User: What is the target, and where does the binder sit?

Advisor: It is an SIS domain-containing protein from Actinomycetes, possibly a single domain of it. The site spans a glutamate-bearing helix, the adjoining loops and strands, and a second helical stretch.

User: The target sequence is: MTAEQTTFLGTGWTIGLAHEAALKNREASQSWTESYPAMDYRHGPIAIAAPNRVVWAFGPLPEGLAEQIETTGAGAVEPAIDPLASLVLAQRVALERALARGLDPDHPRSLTRSVIL

The starting antibody Fv is: VH: EVQLQESGPSLVKPSQTLSLTCSVTGDSVSKFHWSWIRKFPGNKLEYMGYIDKGGSTYYHPSLKSRISITRDTSKNQYYLQLNSVTTEDTATYYCARYNGRYWGQGTSVTVSS VL: DIVLTQSPATLSVTPGDSVSLSCRASQSVSVFLHWYQQKSHESPRLLIKYAWSRLSGIPSRFSGSGSGTDFTLSINSVETEDFGMYFCQQVHTDNRTFGGGTKLEIK

Modelled complex:
Amino acid sequence: MTAEQTTFLGTGWTIGLAHEAALKNREASQSWTESYPAMDYRHGPIAIAAPNRVVWAFGPLPEGLAEQIETTGAGAVEPAIDPLASLVLAQRVALERALARGLDPDHPRSLTRSVIL
Amino acid sequence: EVQLQESGPSLVKPSQTLSLTCSVTGDSVSKFHWSWIRKFPGNKLEYMGYIDKGGSTYYHPSLKSRISITRDTSKNQYYLQLNSVTTEDTATYYCARYNGRYWGQGTSVTVSS
Amino acid sequence: DIVLTQSPATLSVTPGDSVSLSCRASQSVSVFLHWYQQKSHESPRLLIKYAWSRLSGIPSRFSGSGSGTDFTLSINSVETEDFGMYFCQQVHTDNRTFGGGTKLEIK
Repeated sequence: MTAEQTTFLGTGWTIGLAHEAALKNREASQSWTESYPAMDYRHGPIAIAAPNRVVWAFGPLPEGLAEQIETTGAGAVEPAIDPLASLVLAQRVALERALARGLDPDHPRSLTRSVIL
Repeated sequence: EVQLQESGPSLVKPSQTLSLTCSVTGDSVSKFHWSWIRKFPGNKLEYMGYIDKGGSTYYHPSLKSRISITRDTSKNQYYLQLNSVTTEDTATYYCARYNGRYWGQGTSVTVSS
Repeated sequence: DIVLTQSPATLSVTPGDSVSLSCRASQSVSVFLHWYQQKSHESPRLLIKYAWSRLSGIPSRFSGSGSGTDFTLSINSVETEDFGMYFCQQVHTDNRTFGGGTKLEIK
């Protein structure tokens, strides 16, 4: 299996969430991650999107971007939940990915039992 | 509006080749990735494979020796060939866009003597 | 290959009930799981992509949850048009395997 690639996108205040998610996924699972403002993504960074790669959005994507991502074969993950809860979900995915790869992440960050919306 | 429609024979004899066509309107076959899926009697779905927008294919390992997915971008169509069919290939066959958003109506194919 | 086990196989309910449908993967598929509805004589309809993301036009009574190996599709206050088959599909690998389905039927 080739290394998985995930790009995190945010708009306005959620841009910080995208950067945090990219950092934590890289740290926890040794994944290839990037993060961008969603408005910047289609102007170049989208070139790395491909089948079996993921674009994770914190909040709604700009009009037309989800369809543009689809033409690359990448999956556009747009959880219909609060952006802070979406960040916690991305952290759980990173932890699960690390465990599946046999990695021993330093004491995984504790996720609260109240993450579920 | 994107629409997909399957066409082809409803009855095929064992050992023959099943050939199906998916006609796409409202979108270009060359811009997206396209799948074939089948549903067996008993409501079991099987993902058969896809052709990507560049023309490269993926096939499910159980079918790899006898499946072919091709396309004709000038006709805006893509195709399924399944060689050496048996009664176990009796199913409803669907064409669909890779992301699962758009499906044809399905075509019922019976493999019988 | 990844096996998806859906349970229950059949779920008999009265309109207005709330239900949960289970999909369990034989190994982790992260969030790469889709949910489909298929009514009699219709093609599959994508409801939820990537475990959590409801498609535009899908009623808000449908929601998805889970990650890794355990996934749930929830329907709050089932409507008469909701009866039919429900399938999960993993899209973590190119095999893009479907589950065996859950039939939601009127009691």

How should I read your answers?

Advisor: Every structure and outcome here is computed, and none is measured. Numbering runs sequentially along each chain, not by an antibody scheme. Residues labelled heavy-chain or light-chain are the binder's, and the rest are the target's. Each mutant is compared with the current lead, initially the starting design.

User: Which way does light-chain Ser53Met move binding?

Advisor: Downward, by prediction. This CDR-L2 serine hydrogen-bonds to the Glu78 backbone, whereas the methionine mutant cannot be placed reliably. The longer side chain may not fit.

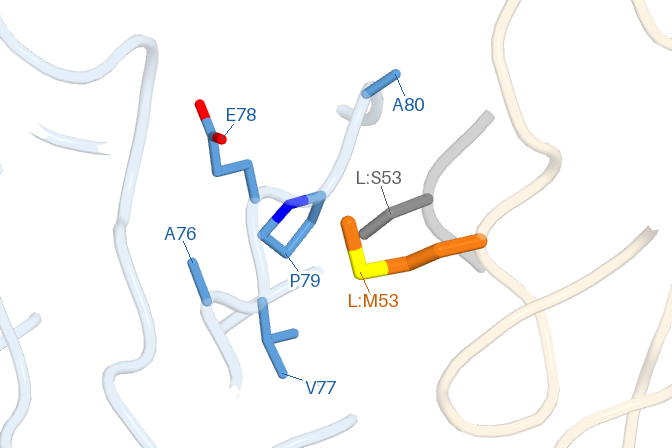
Light-chain Ser53Met near Ala76 to Ala80, with the old side chain gray, the new one orange and target residues blue. Each close-up shows one of several predicted models, with close polar atoms joined by dashes; the discussion ignores those that don't recur across predictions.

User: What would you expect from light-chain Ser28His?

Advisor: Probably stronger binding, so it becomes the current lead. The CDR-L1 serine has no lasting contact, while histidine reaches Ala100, plausibly extending the interface. Elsewhere, heavy-chain Lys31 gains a salt bridge with Glu67, though some light-chain packing is lost.

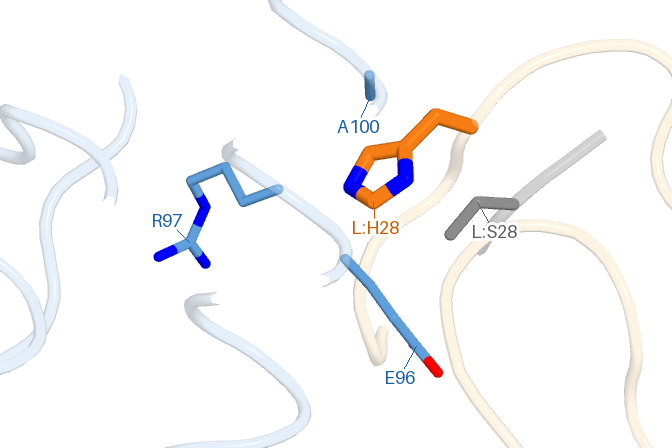
Light-chain Ser28His near Glu96, Arg97 and Ala100.

User: Is light-chain Val31Ile likely to be harmful?

Advisor: No, it is predicted to help greatly and is carried forward. Valine in this CDR-L1 position touches Val93, and isoleucine adds Val54 and Trp56. Its extra carbon seems to fill a hydrophobic patch better.

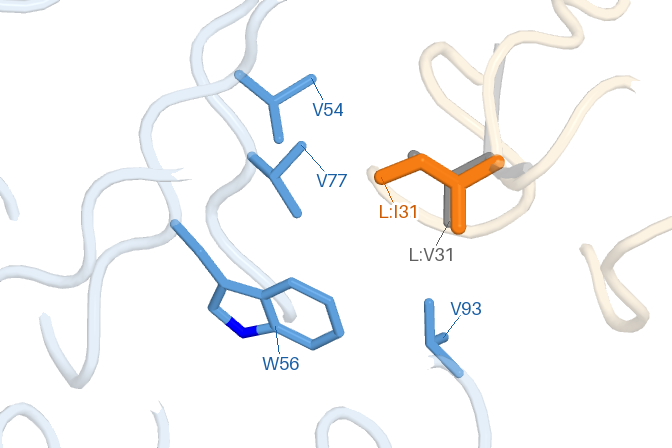
Light-chain Val31Ile near Val54, Trp56, Val77 and Val93.

User: Would heavy-chain Phe32His be a gain or a loss?

Advisor: A predicted loss. The CDR-H1 phenylalanine lies against Glu67, Glu70 and Thr71, and histidine keeps only the latter two. A smaller, more polar ring may cover this helix less well.

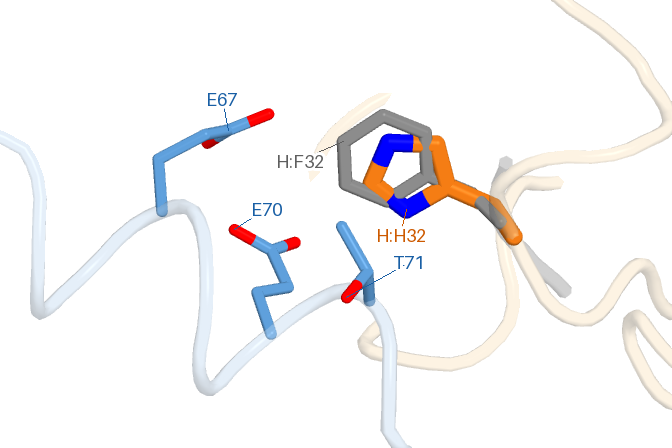
Heavy-chain Phe32His near Glu67, Glu70 and Thr71.

User: What's the verdict on light-chain Ser53Thr?

Advisor: No real change is predicted, so serine stays. Threonine gives up the Glu78 backbone hydrogen bond and only grazes Ala76 to Pro79. That bond looks dispensable, which suggests methionine's trouble is its size.

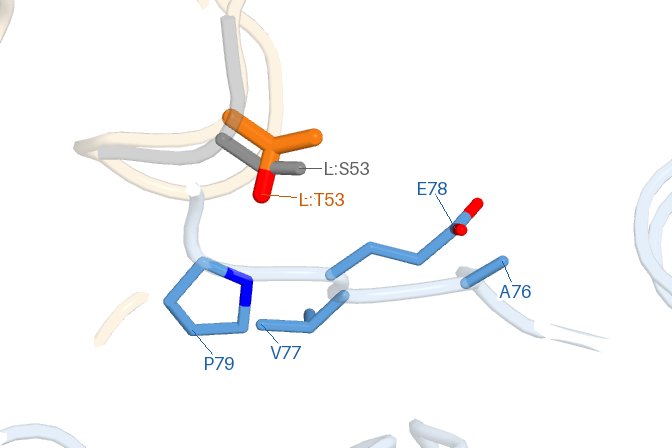
Light-chain Ser53Thr near Ala76 to Pro79.

User: In which direction does heavy-chain Phe32Tyr shift binding?

Advisor: Neither, in the prediction, and phenylalanine stays. Like histidine, tyrosine keeps Glu70 and Thr71 but drops Glu67. The six-membered ring therefore seems to matter more than that contact.

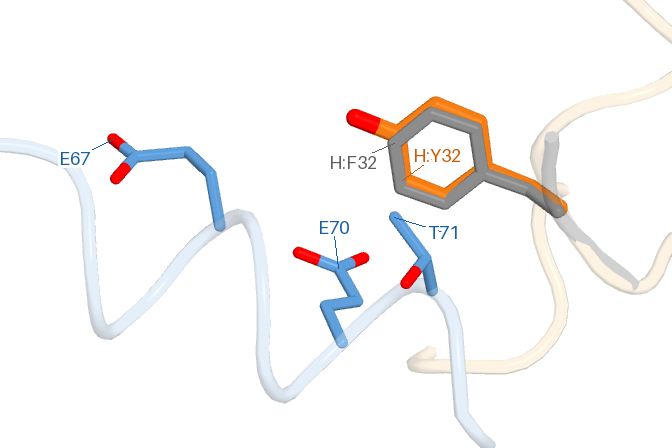
Heavy-chain Phe32Tyr near Glu67, Glu70 and Thr71.

User: What should I expect of light-chain Ser30Thr?

Advisor: Expect much weaker binding. This CDR-L1 serine hydrogen-bonds to Glu4, while threonine merely brushes Arg97. Light-chain Ile31 also loses Val54, and light-chain Phe32 loses Glu4 and Asn52, so the added methyl may displace the loop.

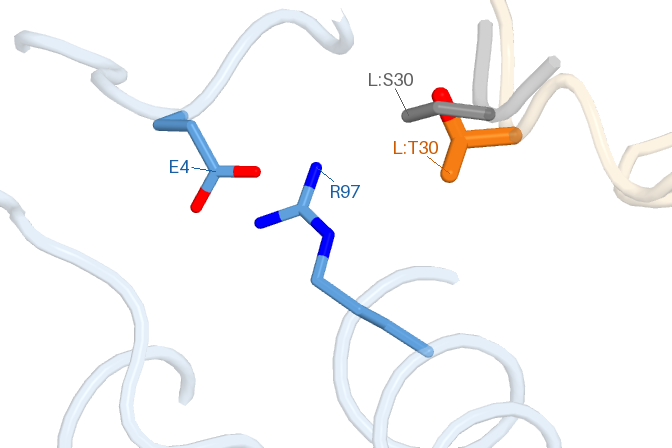
Light-chain Ser30Thr near Glu4 and Arg97.

User: Is heavy-chain His33Tyr likely to hurt?

Advisor: No, it is predicted to be beneficial and joins the current lead. Histidine in CDR-H1 only skims the target. Tyrosine rests against Pro51, Thr72 and Gly73 and hydrogen-bonds to the Thr72 backbone, apparently thanks to its longer reach. Meanwhile, light-chain His28 replaces light-chain Ser67 in hydrogen-bonding to Glu96.

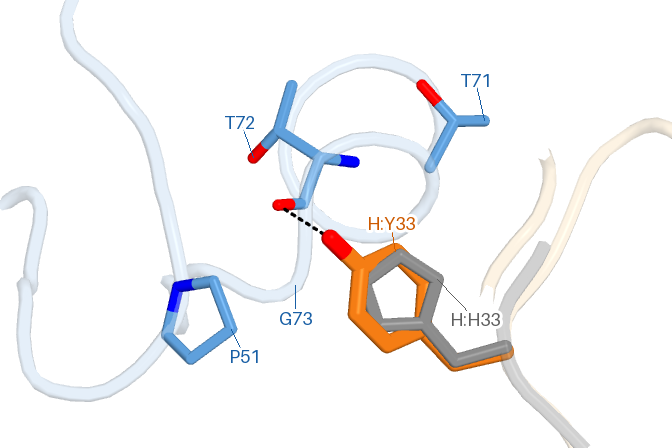
Heavy-chain His33Tyr near Pro51, Thr71, Thr72 and Gly73.

User: Is heavy-chain Tyr98Phe a gain or a loss?

Advisor: Neither, as modelled, so tyrosine remains. Both rings cover Gly73 from CDR-H3, and phenylalanine also meets Pro51. The hydroxyl appears unnecessary.

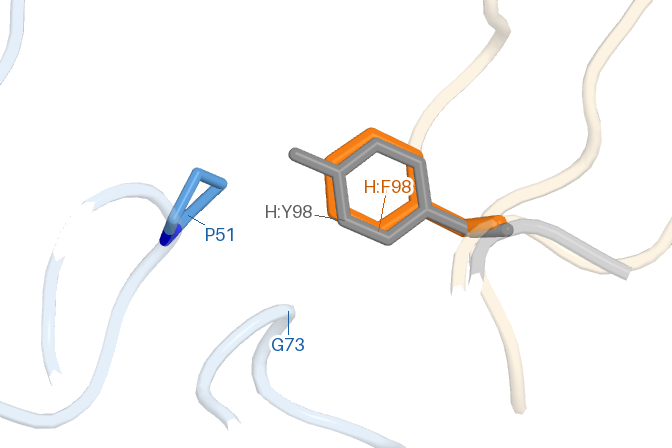
Heavy-chain Tyr98Phe near Pro51 and Gly73.

User: What's the binding verdict on light-chain His28Lys?

Advisor: Unfavorable, with far weaker predicted binding. Lysine still touches Ala100 but loses histidine's packing and hydrogen bond with Glu96. The salt bridge from heavy-chain Lys31 to Glu67 also goes. Positive charge near a glutamate seems no substitute for a well-placed ring.

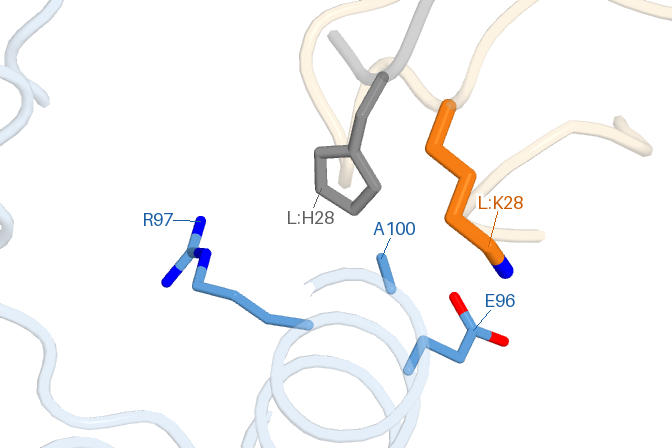
Light-chain His28Lys near Glu96, Arg97 and Ala100.

User: Which way does binding go with heavy-chain Tyr98His?

Advisor: It is predicted to deteriorate. Tyrosine's Gly73 contact disappears, histidine finds no stable replacement, and several light-chain contacts lapse. Since phenylalanine is tolerated, this spot probably wants a larger, less polar ring.

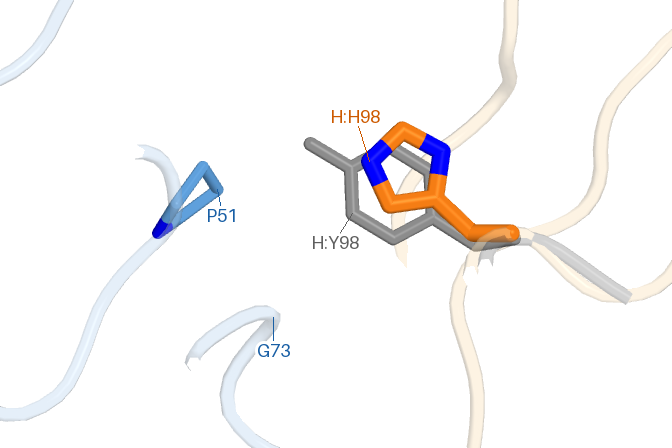
Heavy-chain Tyr98His near Pro51 and Gly73.

User: What would you expect with heavy-chain Arg97Tyr?

Advisor: Likely weaker binding. The CDR-H3 arginine forms a salt bridge with Glu70, which the uncharged tyrosine hardly reaches. Light-chain Lys49 pairs with Glu70 instead, apparently without making up the difference.

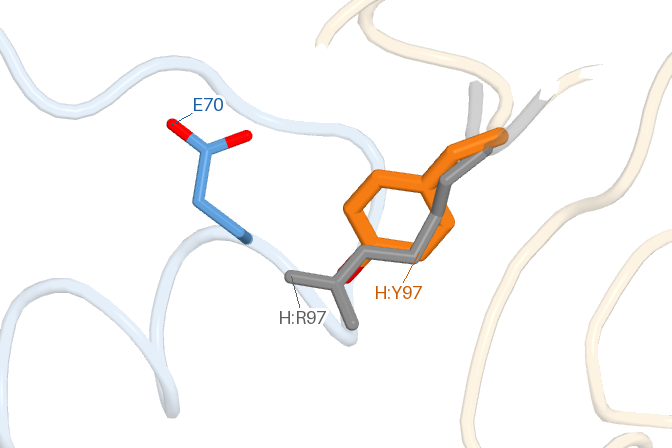
Heavy-chain Arg97Tyr near Glu70.

User: Would heavy-chain Arg97Lys be harmful?

Advisor: No, it is predicted to be neutral, and arginine stays. Lysine holds no steady contact, and heavy-chain Asn99 loses Glu70 too, so the contacts don't explain this tolerance. Keeping a positive charge nearby may be enough.

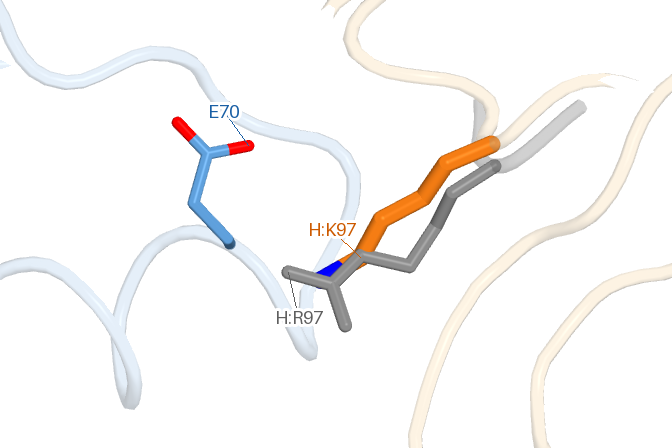
Heavy-chain Arg97Lys near Glu70.

User: Gain or loss for heavy-chain Tyr33Thr?

Advisor: A large predicted loss. Threonine keeps none of tyrosine's contacts with Pro51, Thr72 and Gly73, probably because it is too short. Heavy-chain Lys53 and heavy-chain Tyr98 also lose their packing against Thr71 and Gly73, respectively.

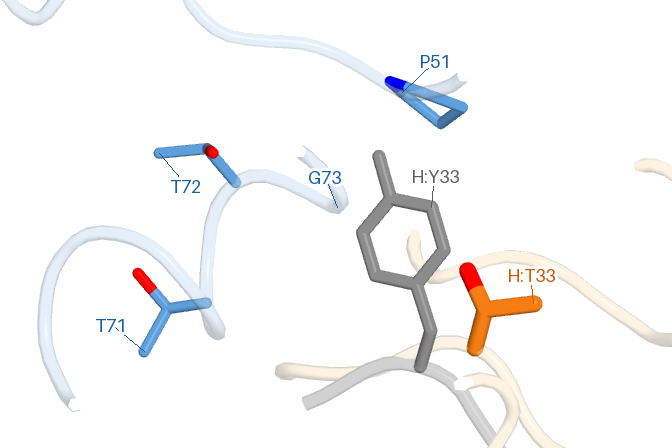
Heavy-chain Tyr33Thr near Pro51, Thr71, Thr72 and Gly73.

User: What's the verdict on heavy-chain Lys31Leu?

Advisor: Predicted binding is about the same, and lysine is kept. Leucine trades the CDR-H1 salt bridge with Glu67 for a faint touch on Thr71. The bridge may contribute little, as is common for ion pairs exposed to water.

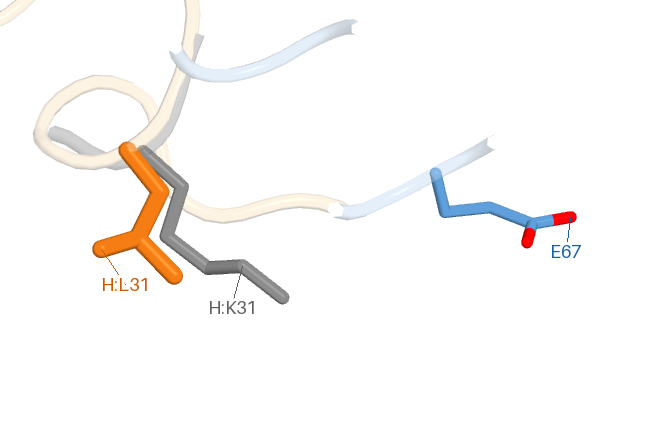
Heavy-chain Lys31Leu near Glu67.

User: What direction does binding take with heavy-chain Phe32Glu?

Advisor: Sharply downward, by prediction. Phenylalanine covers Glu67, Glu70 and Thr71, whereas the mutant has no dependable modelled arrangement. Removing the ring and putting a negative charge beside two glutamates probably both count against it.

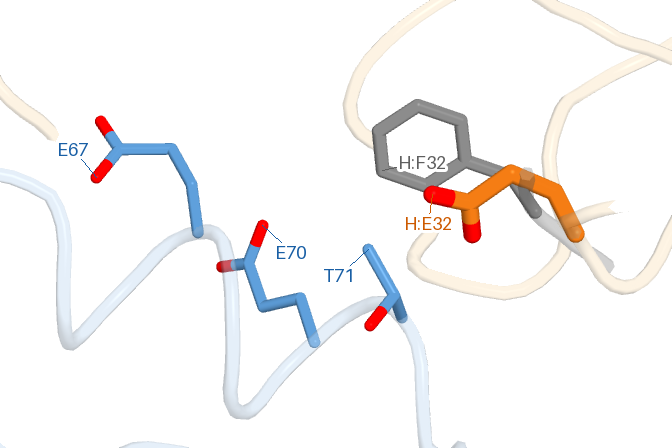
Heavy-chain Phe32Glu near Glu67, Glu70 and Thr71.

User: What do you expect from heavy-chain Tyr33Trp?

Advisor: Expect roughly unchanged binding, so tyrosine stays. Tryptophan covers the same Pro51, Thr72 and Gly73, with its backbone hydrogen bond going to Thr71 rather than Thr72. Either large ring seems to serve.

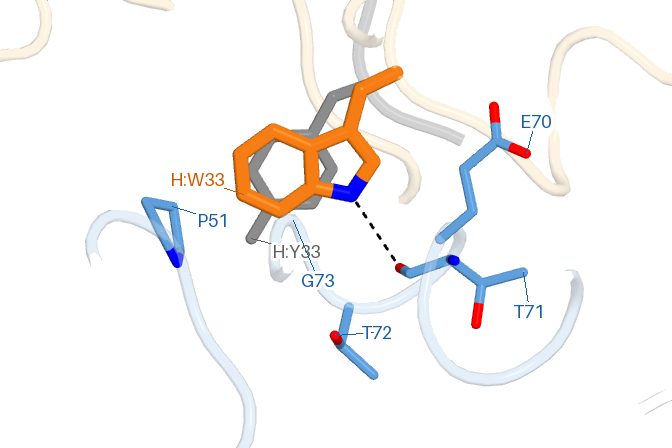
Heavy-chain Tyr33Trp near Pro51 and Glu70 to Gly73.

User: Is heavy-chain Tyr33Leu likely to do harm?

Advisor: Yes, it is predicted to be harmful. Leucine retains Gly73 but loses Pro51 and Thr72, hydrogen bond included, and heavy-chain Lys53 loses its bond to the Thr71 backbone. Hydrophobicity alone appears insufficient here.

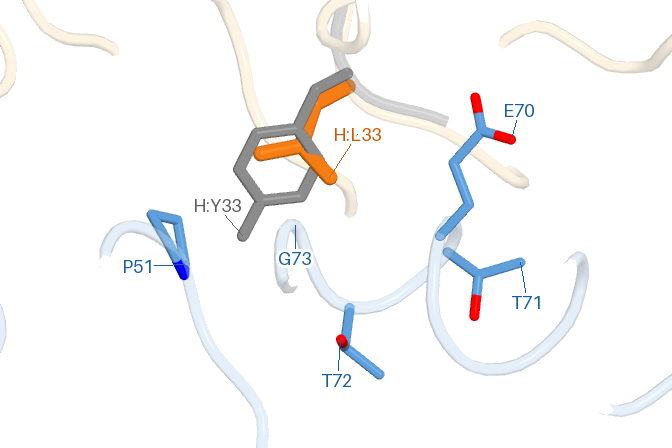
Heavy-chain Tyr33Leu near Pro51 and Glu70 to Gly73.

User: Which design comes out best overall?

Advisor: The one combining light-chain Ser28His, light-chain Val31Ile and heavy-chain His33Tyr. It is predicted to bind far better than the start, with a confidently modelled interface.

Its sequence is: VH: EVQLQESGPSLVKPSQTLSLTCSVTGDSVSKFYWSWIRKFPGNKLEYMGYIDKGGSTYYHPSLKSRISITRDTSKNQYYLQLNSVTTEDTATYYCARYNGRYWGQGTSVTVSS VL: DIVLTQSPATLSVTPGDSVSLSCRASQHVSIFLHWYQQKSHESPRLLIKYAWSRLSGIPSRFSGSGSGTDFTLSINSVETEDFGMYFCQQVHTDNRTFGGGTKLEIK

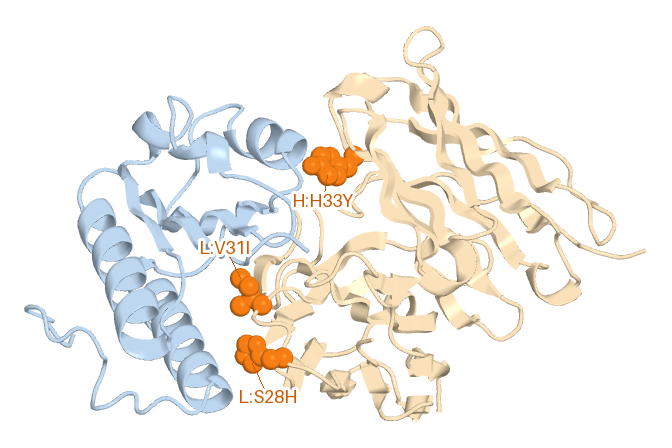
The final complex, with the target pale blue, the binder pale orange and side chains that differ from the start as orange spheres.

User: So what does this target want from a binder?

Advisor: On the light chain, the predictions favor isoleucine at 31 against Val54 and Val93, histidine at 28 against Glu96 and Ala100, serine at 30 for Glu4, and a small residue at 53. Light-chain Phe32, Tyr50 and Trp52 supply further packing, though no mutant probes them.

On the heavy chain, they favor phenylalanine or tyrosine at 32 over Glu70 and Thr71, and either again at 98 over Gly73. Position 33 suits tyrosine or tryptophan, which span Pro51, Thr72 and Gly73 and hydrogen-bond to the backbone. Position 97 suits arginine or lysine near Glu70, while 31 can do without its charge.

On the light chain, they disfavor lysine at 28, threonine at 30 and methionine at 53. On the heavy chain, they disfavor histidine in place of the larger rings, threonine or leucine at 33, tyrosine at 97, and especially glutamate at 32, beside the acidic helix.